The target is an archaeal medium-chain acyl-CoA ligase, possibly just one domain of it.

Target sequence: MPDGRIRILDRVDDTIKSGGEWIPSSILESIIVDTTTVANAAVLGKPDDEWGEGPVAAVTPVDDTFEKESVYDQLTKAVEKGQINDWWIPDEIFTLDELPLTSTSKIQKETLRERLDLKHS

Starting binder: NNFFNEEPTKEDVYEMLRIIMSDPEMRELLYIIVEAARNKKYELYWKASKRLFRRFRRLGIDVSHILGPTPAQKRRRFFKIIKQIVKLILSQ

Structure prediction before any mutation:
Amino acid sequence: MPDGRIRILDRVDDTIKSGGEWIPSSILESIIVDTTTVANAAVLGKPDDEWGEGPVAAVTPVDDTFEKESVYDQLTKAVEKGQINDWWIPDEIFTLDELPLTSTSKIQKETLRERLDLKHS
Amino acid sequence: NNFFNEEPTKEDVYEMLRIIMSDPEMRELLYIIVEAARNKKYELYWKASKRLFRRFRRLGIDVSHILGPTPAQKRRRFFKIIKQIVKLILSQ
């Protein structure tokens, strides 16, 4: 794939390298946020001993009716429609009260990565 | 057009099923995957499918003739084949 698959979807630092393929985090985020009980979502790369990285997601629920299965249901439907590939399904979905945001309301993915302990250095 | 972008053949699907059934852990994971699909428990379906693939890779069985030579091709075709195995089992 060309660098940054589509400029309006992801920058290079917002893509996940998995098994020599690029996974655009913004496409996954859009699908996850379409889940009615999800208020916000971020998709990150997590180190993986077989793939280099694998996708994980952090979501903030709208309220206490949220169930993680609803997110997987939305993602499974997207796979069935051909919007995303099977292996793009996040390995983990973390439920958080809030996501760290910049002053421009962009998600601070480095801060989120640290909060979720997704780095080894 | 390349060989490993084609849909898996019926023979490929049956051969992979035989390999999966030959290992007790893979058999158990396949059962979980089929039941998860039947009951629309998608979190369990995907987690078990990924665990099945990881177990399969750890066994080191050479199936490059079915799944392709590279790790990415193997992952891509493995999930296609699992979907077809589940469909086959649920159609019975």
């Amino acid at each position: 794939m060309p660098d940054g698959r589509i400029r309006i979807l992801d920058r290079v630092d917002d893509t996940i390298k998995s098994g020599g393929e690029w996974i655009p985090s913004s496409i996954l985020e859009s699908i996850i946020v379409d889940t009615t009980t999800v208020a916000n979502a971020a998709v990150l790369g997590k180190p993986d001993d077989e793939w280099g990285e694998g996708p994980v997601a952090a979501v903030t629920p709208v309220d206490d009716t949220f169930e993680k299965e609803s997110v997987y249901d939305q993602l499974t439907k997207a796979v069935e429609k051909g919007q995303i590939n099977d292996w793009w399904i996040p390995d983990e979905i973390f439920t958080l009260d809030e996501l760290p945001l910049t002053s421009t309301s962009k998600i601070q993915k480095e801060t989120l990565r640290e909060r979720l302990d997704l780095k080894h250095s | 057009n390349n060989f490993f972008n084609e849909e898996p053949t019926k023979e490929d699907v049956y051969e992979m099923l035989r390999i999966i059934m030959s290992d007790p852990e893979m058999r158990e994971l396949l059962y979980i995957i089929v039941e998860a699909a039947r009951n629309k428990k998608y979190e369990l379906y995907w987690k078990a499918s990924k665990r099945l693939f990881r177990r399969f890779r750890r066994l080191g069985i050479d199936v490059s003739h079915i799944l392709g030579p590279t790790p990415a091709q193997k992952r891509r075709r493995f999930f296609k084949i699992i979907k077809q195995i589940v469909k086959l089992i649920l159609s019975q």

All structures and binding effects here are model predictions, so experiments could show something different.

## Variant 1: R57L

R57L, in binder helix 3, is predicted to destabilize the complex severely. The arginine forms a salt bridge with target E50 and lies against target W51, whereas the leucine variant cannot be docked reliably. Leucine is shorter and uncharged, so it probably cannot serve both neighbors.

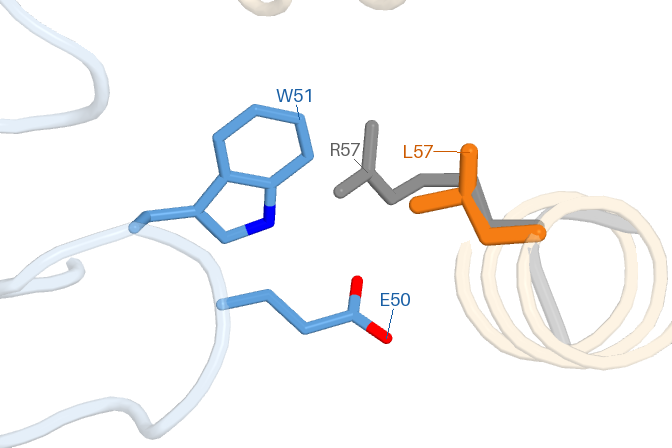
R57L laid onto the earlier pose near target E50 and W51, with the old side chain gray, the new one orange and target residues blue. Each close-up shows one of several predicted models, with close polar atoms joined by dashes; the discussion ignores those that don't recur across predictions.

## Variant 2: E43Y, W46N, R76M

Together, E43Y, W46N and R76M rank far worse. In the starting binder, E43 touches target E69 and Y72, R76 pairs with target E21, and W46 hydrogen-bonds to target T76 while covering V79, D86 and I89. The variant has no trustworthy pose. Losing the broad tryptophan ring is a plausible cause, but it is not tested alone.

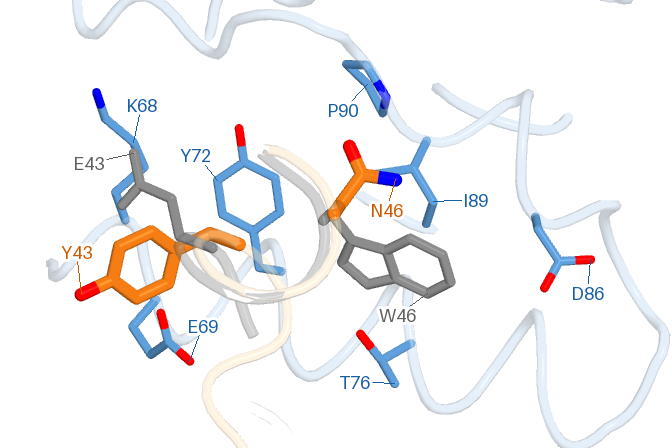
W46N and E43Y laid onto the earlier pose near target E69, Y72, T76 and I89.

## Variant 3: Y42L

Y42L, in helix 3, is expected to enhance affinity greatly and becomes the current lead. Leucine keeps the backbone hydrogen bond to target E69 and the packing against Y72 and D73, though it misses T76 in this model. Binder R75 also shifts its hydrogen bonding from target S18 to G19. Leucine may sit more comfortably against the target helix, but the contacts do not explain so large a gain.

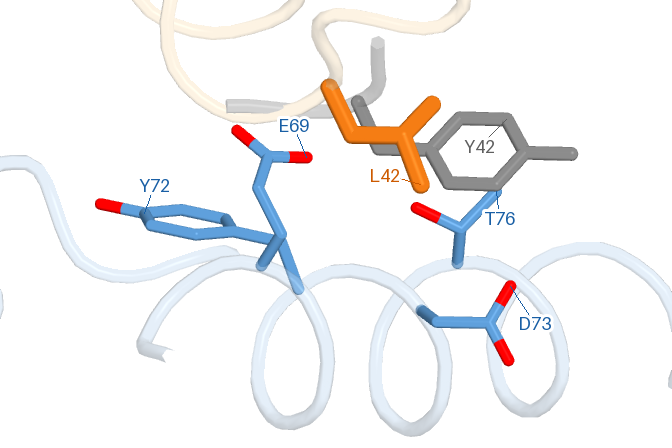
Y42L beside target E69, Y72, D73 and T76.

## Variant 4: R75W

R75W, in helix 4, is computed to be strongly unfavorable. The arginine hydrogen-bonds to the target G19 backbone, pairs with E21 and rests on W87. Tryptophan packs against target W51 and W87 but makes neither polar interaction, and binder R54 loses its bridge to target E50. Aromatic packing apparently cannot replace arginine's polar tip.

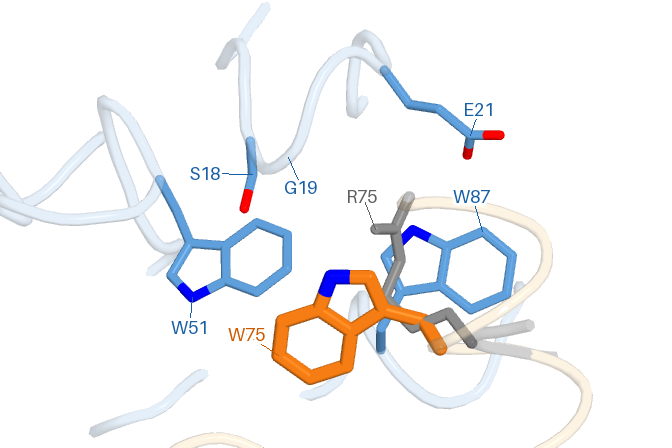
R75W among target S18, G19, E21, W51 and W87.

## Variant 5: E43S, F79Y, K83R

With E43S, F79Y and K83R, the ranking is essentially unchanged. Binder S43 gives up a salt bridge to target K68 but replaces likely repulsion from E69 with a hydrogen bond. Binder Y79 covers target D86 and W87 as phenylalanine does. Binder R83 reaches target V79 and pairs with D86, where lysine only grazes E80. Gains and losses may cancel, and the current lead stays.

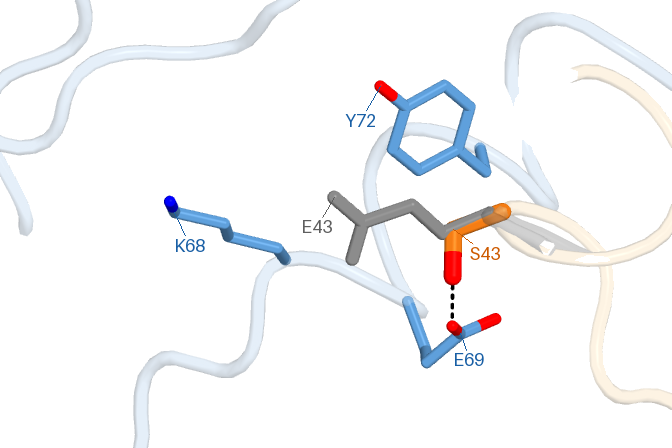
E43S beside target K68, E69 and Y72.

## Variant 6: E43D, R76Y

Affinity is expected to fall sharply with E43D and R76Y. In the current lead, E43 bridges to target K68 and R76 hydrogen-bonds to target N85; the variant's placement is uncertain. Aspartate might be too short for K68 while still repelling E69, or tyrosine might fit poorly.

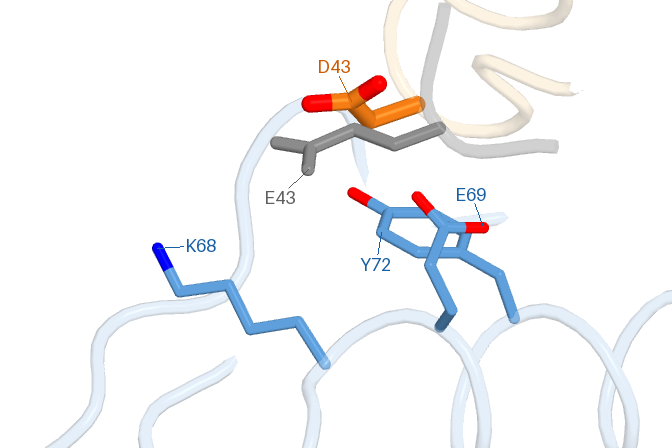
E43D near target K68, E69 and Y72.

## Variant 7: E43S, R54K, R55Y

The combination E43S, R54K and R55Y ranks much worse. Binder S43 repeats its earlier trade, and K54 keeps target D48 and W51 but loses the bridge to E50. Binder position 55 has no lasting target contact with either side chain. These modest changes do not account well for the drop.

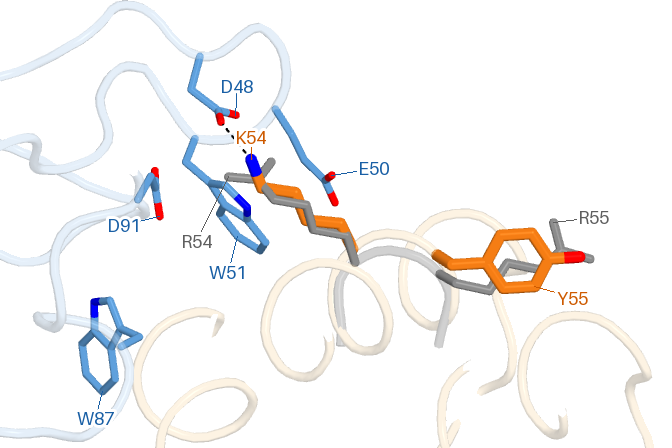
R54K and R55Y with target D48, E50 and W51.

## Variant 8: A37K, R54K

A37K with R54K is computed to be roughly neutral, so neither is kept. Binder K37, in helix 2, brushes target E80, which alanine does not reach. K54 gives up arginine's bridges to target D48 and E50, while binder P71 gains target W51 and R75 returns to target S18. Those bridges look dispensable here, so R54K alone is an unlikely explanation for variant 7.

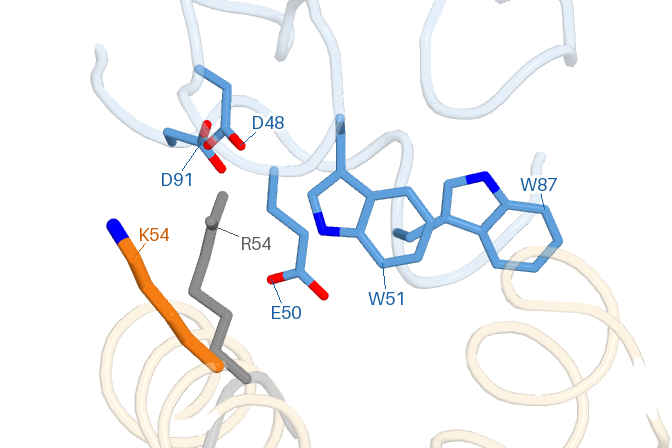
R54K near target D48, E50 and W51.

## Variant 9: K47V, R58E, R76Q

A large destabilization is predicted for K47V, R58E and R76Q together. Binder position 47 is marginal before and after, and Q76 loses the hydrogen bond to target N85. R58E replaces a salt bridge to target E50 with a negative charge near an acidic patch, a reasonable but unproven suspect.

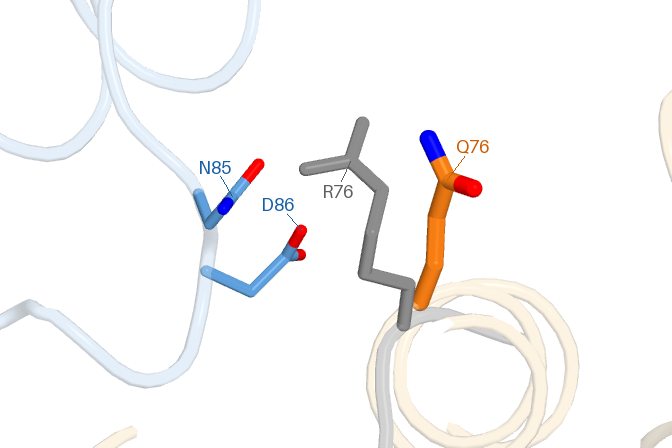
R76Q near target N85 and D86.

## Variant 10: R54K, F79Y

Pairing R54K with F79Y is predicted to stabilize the complex, and both enter the current lead. Binder K54 again lets go of target D48 and only skims E50, while P71 gains target W51 and R75 hydrogen-bonds to target S18. Binder Y79 retains the packing on target D86 and W87. Both mutations have appeared in neutral combinations, and the contacts do not show why this pairing does better.

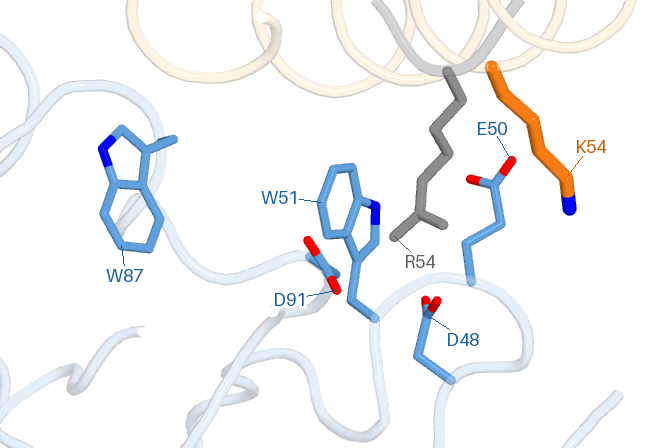
R54K with target D48, E50, W51 and W87.

## Variant 11: A37K, R76A, K83R

A37K, R76A and K83R rank better, and all three are carried forward. Binder K37 now forms a salt bridge with target E80, and R83 pairs with target D86 while packing on V79. Binder A76 sheds arginine's bridge to target E21 and most of its contact with W87, and R75 loses E21 too. The new charge pairs may outweigh those losses, though no single mutation can be credited.

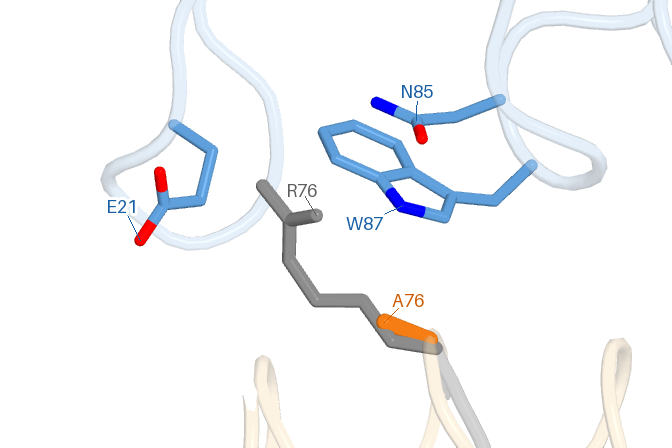
R76A near target E21, N85 and W87.

## Variant 12: E43L, W46L

E43L plus W46L is expected to reduce affinity drastically, and the model cannot place this binder with confidence. Leucine can reproduce neither binder E43's bridge to target K68 nor W46's hydrogen bond to target T76, and it offers less surface than tryptophan for V79, D86 and I89. Hydrophobicity alone seems insufficient for this pair.

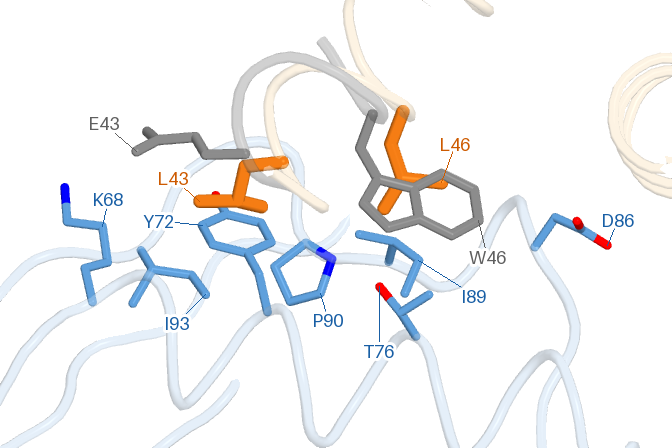
W46L and E43L laid onto the earlier pose near target K68, Y72, T76 and I89.

## Variant 13: F4L

F4L leaves predicted affinity about where it is and is not adopted. The position lies in the binder's N-terminal loop, where neither side chain holds a contact with the target.

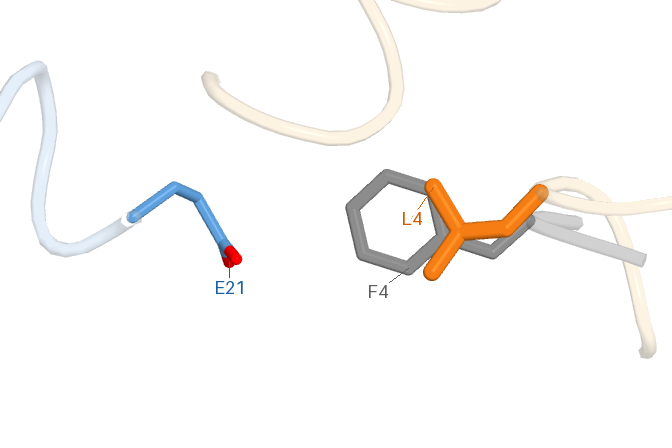
F4L with target E21.

## Variant 14: F4P

F4P also ranks level with the current lead, which stays. Proline restricts the backbone, but it makes no persistent target contact either, so this loop position seems to matter little.

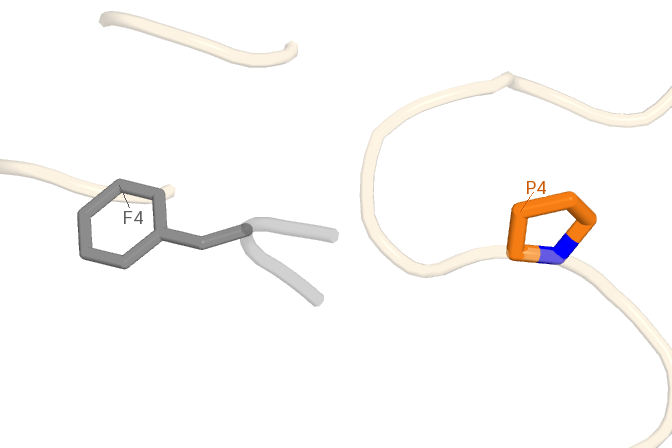
F4P with the old binder laid onto the new pose and no target residue close enough to draw.

## Variant 15: L42W

No appreciable change in stability is predicted for L42W, so leucine stays. Both residues hydrogen-bond through the backbone to target E69 and, in these models, pack on Y72, D73 and T76. Tryptophan adds a hydrogen bond to D73 without evident benefit. Since this large ring is tolerated, bulk alone cannot explain tyrosine's poorer showing.

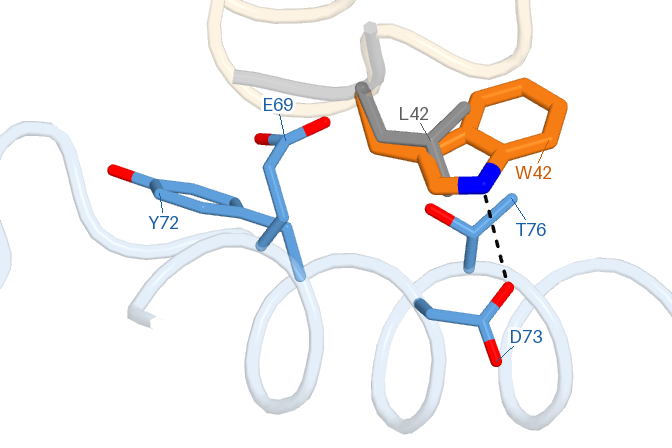
L42W against target E69, Y72, D73 and T76.

## Variant 16: L42K, R57N, Y79I

L42K, R57N and Y79I are computed to be highly unfavorable together, and no dependable pose emerges. Each alters a packing residue: binder L42 on target Y72, R57 on target W51, and Y79 on target D86 and W87. The result fits variant 1 in suggesting that position 57 needs arginine's reach, although any of the three could be responsible.

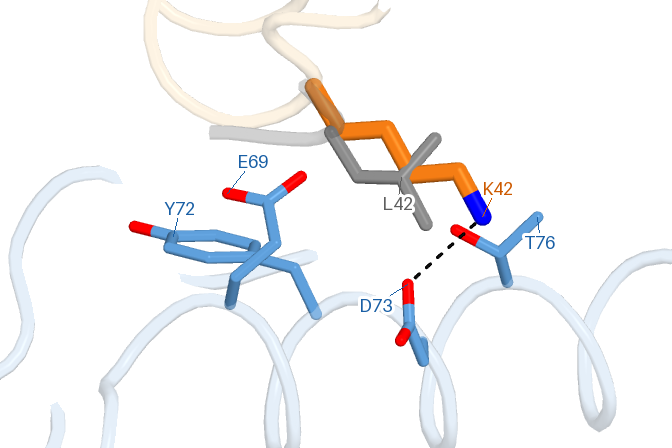
L42K near target E69, Y72, D73 and T76.

## Variant 17: R75V, Y79I

R75V with Y79I ranks far below the current lead. Binder V75 still touches target W51 and W87 but cannot hydrogen-bond to S18, while I79 keeps target D86 and W87. Binder K37 also loses its bridge to target E80. As in variant 4, the missing polar tip at position 75 is a likely contributor, though isoleucine may share the blame.

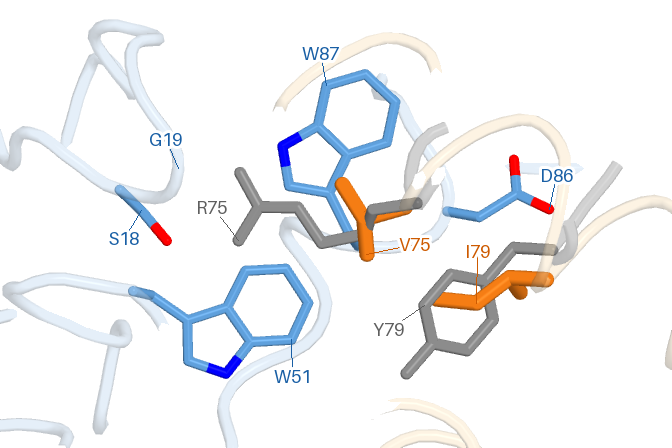
R75V and Y79I among target S18, W51, D86 and W87.

## Variant 18: L42I, A72I

L42I and A72I are predicted to destabilize the complex substantially. Binder I42 loses target T76, I72 touches target G19 as well as E21, and E43 loses its bridge to target K68. Isoleucine's branching may suit these helices poorly, or it may crowd a spot where alanine fits.

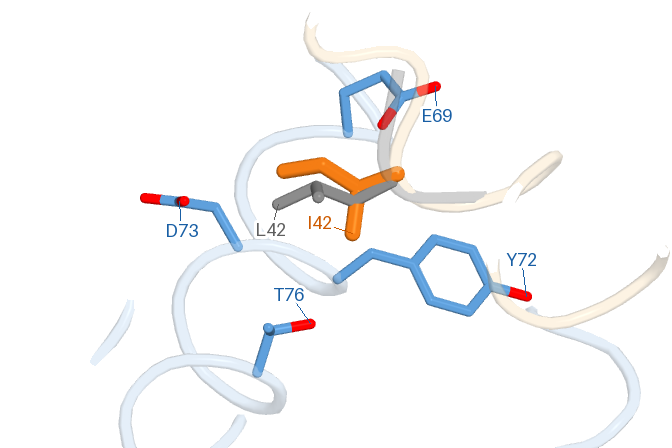
L42I against target E69, Y72, D73 and T76.

## What the target wants

The best design is variant 11, carrying A37K, Y42L, R54K, R76A, F79Y and K83R. It ranks far better than the start, and its interface is predicted with confidence.

Final binder: NNFFNEEPTKEDVYEMLRIIMSDPEMRELLYIIVEAKRNKKLELYWKASKRLFKRFRRLGIDVSHILGPTPAQKRARFYKIIRQIVKLILSQ

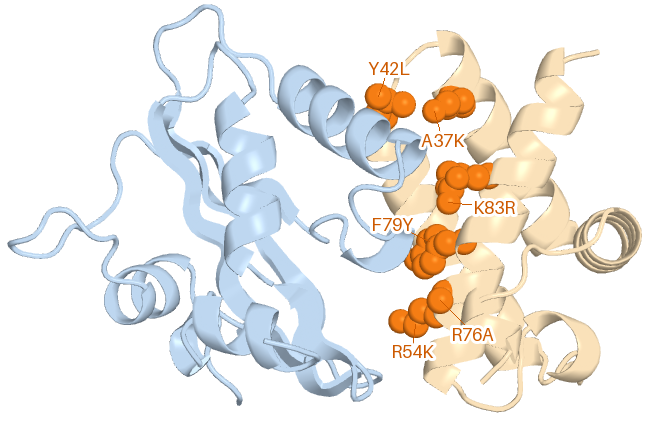
The final complex, with the target pale blue, the binder pale orange and side chains that differ from the start as orange spheres.

The predictions favor an interface built on binder helices 3 and 4. On helix 3, they favor leucine or tryptophan at 42 against target Y72, D73 and T76, and retain E43 near target K68 and W46 across target T76, V79 and I89. Binder F53 and R57, joined by P71 from helix 4, cover target W51. Helix 4 does best with R75, which combines packing on target W87 with hydrogen bonds to S18, along with small A72 and an aromatic residue at 79.

Positive side chains suit the target's acidic residues: binder K37 meets target E80, K50 meets D91, and R83 meets D86. Yet not every salt bridge is needed, since binder positions 54 and 76 give theirs up in improved variants.

The clearest mutations to avoid are R57L and R75W, each strongly unfavorable by itself in the models. Shrinking binder W46, putting an acid at 58, or placing isoleucine at 42, 72 or 79 also looks risky, though that evidence comes only from combined mutations.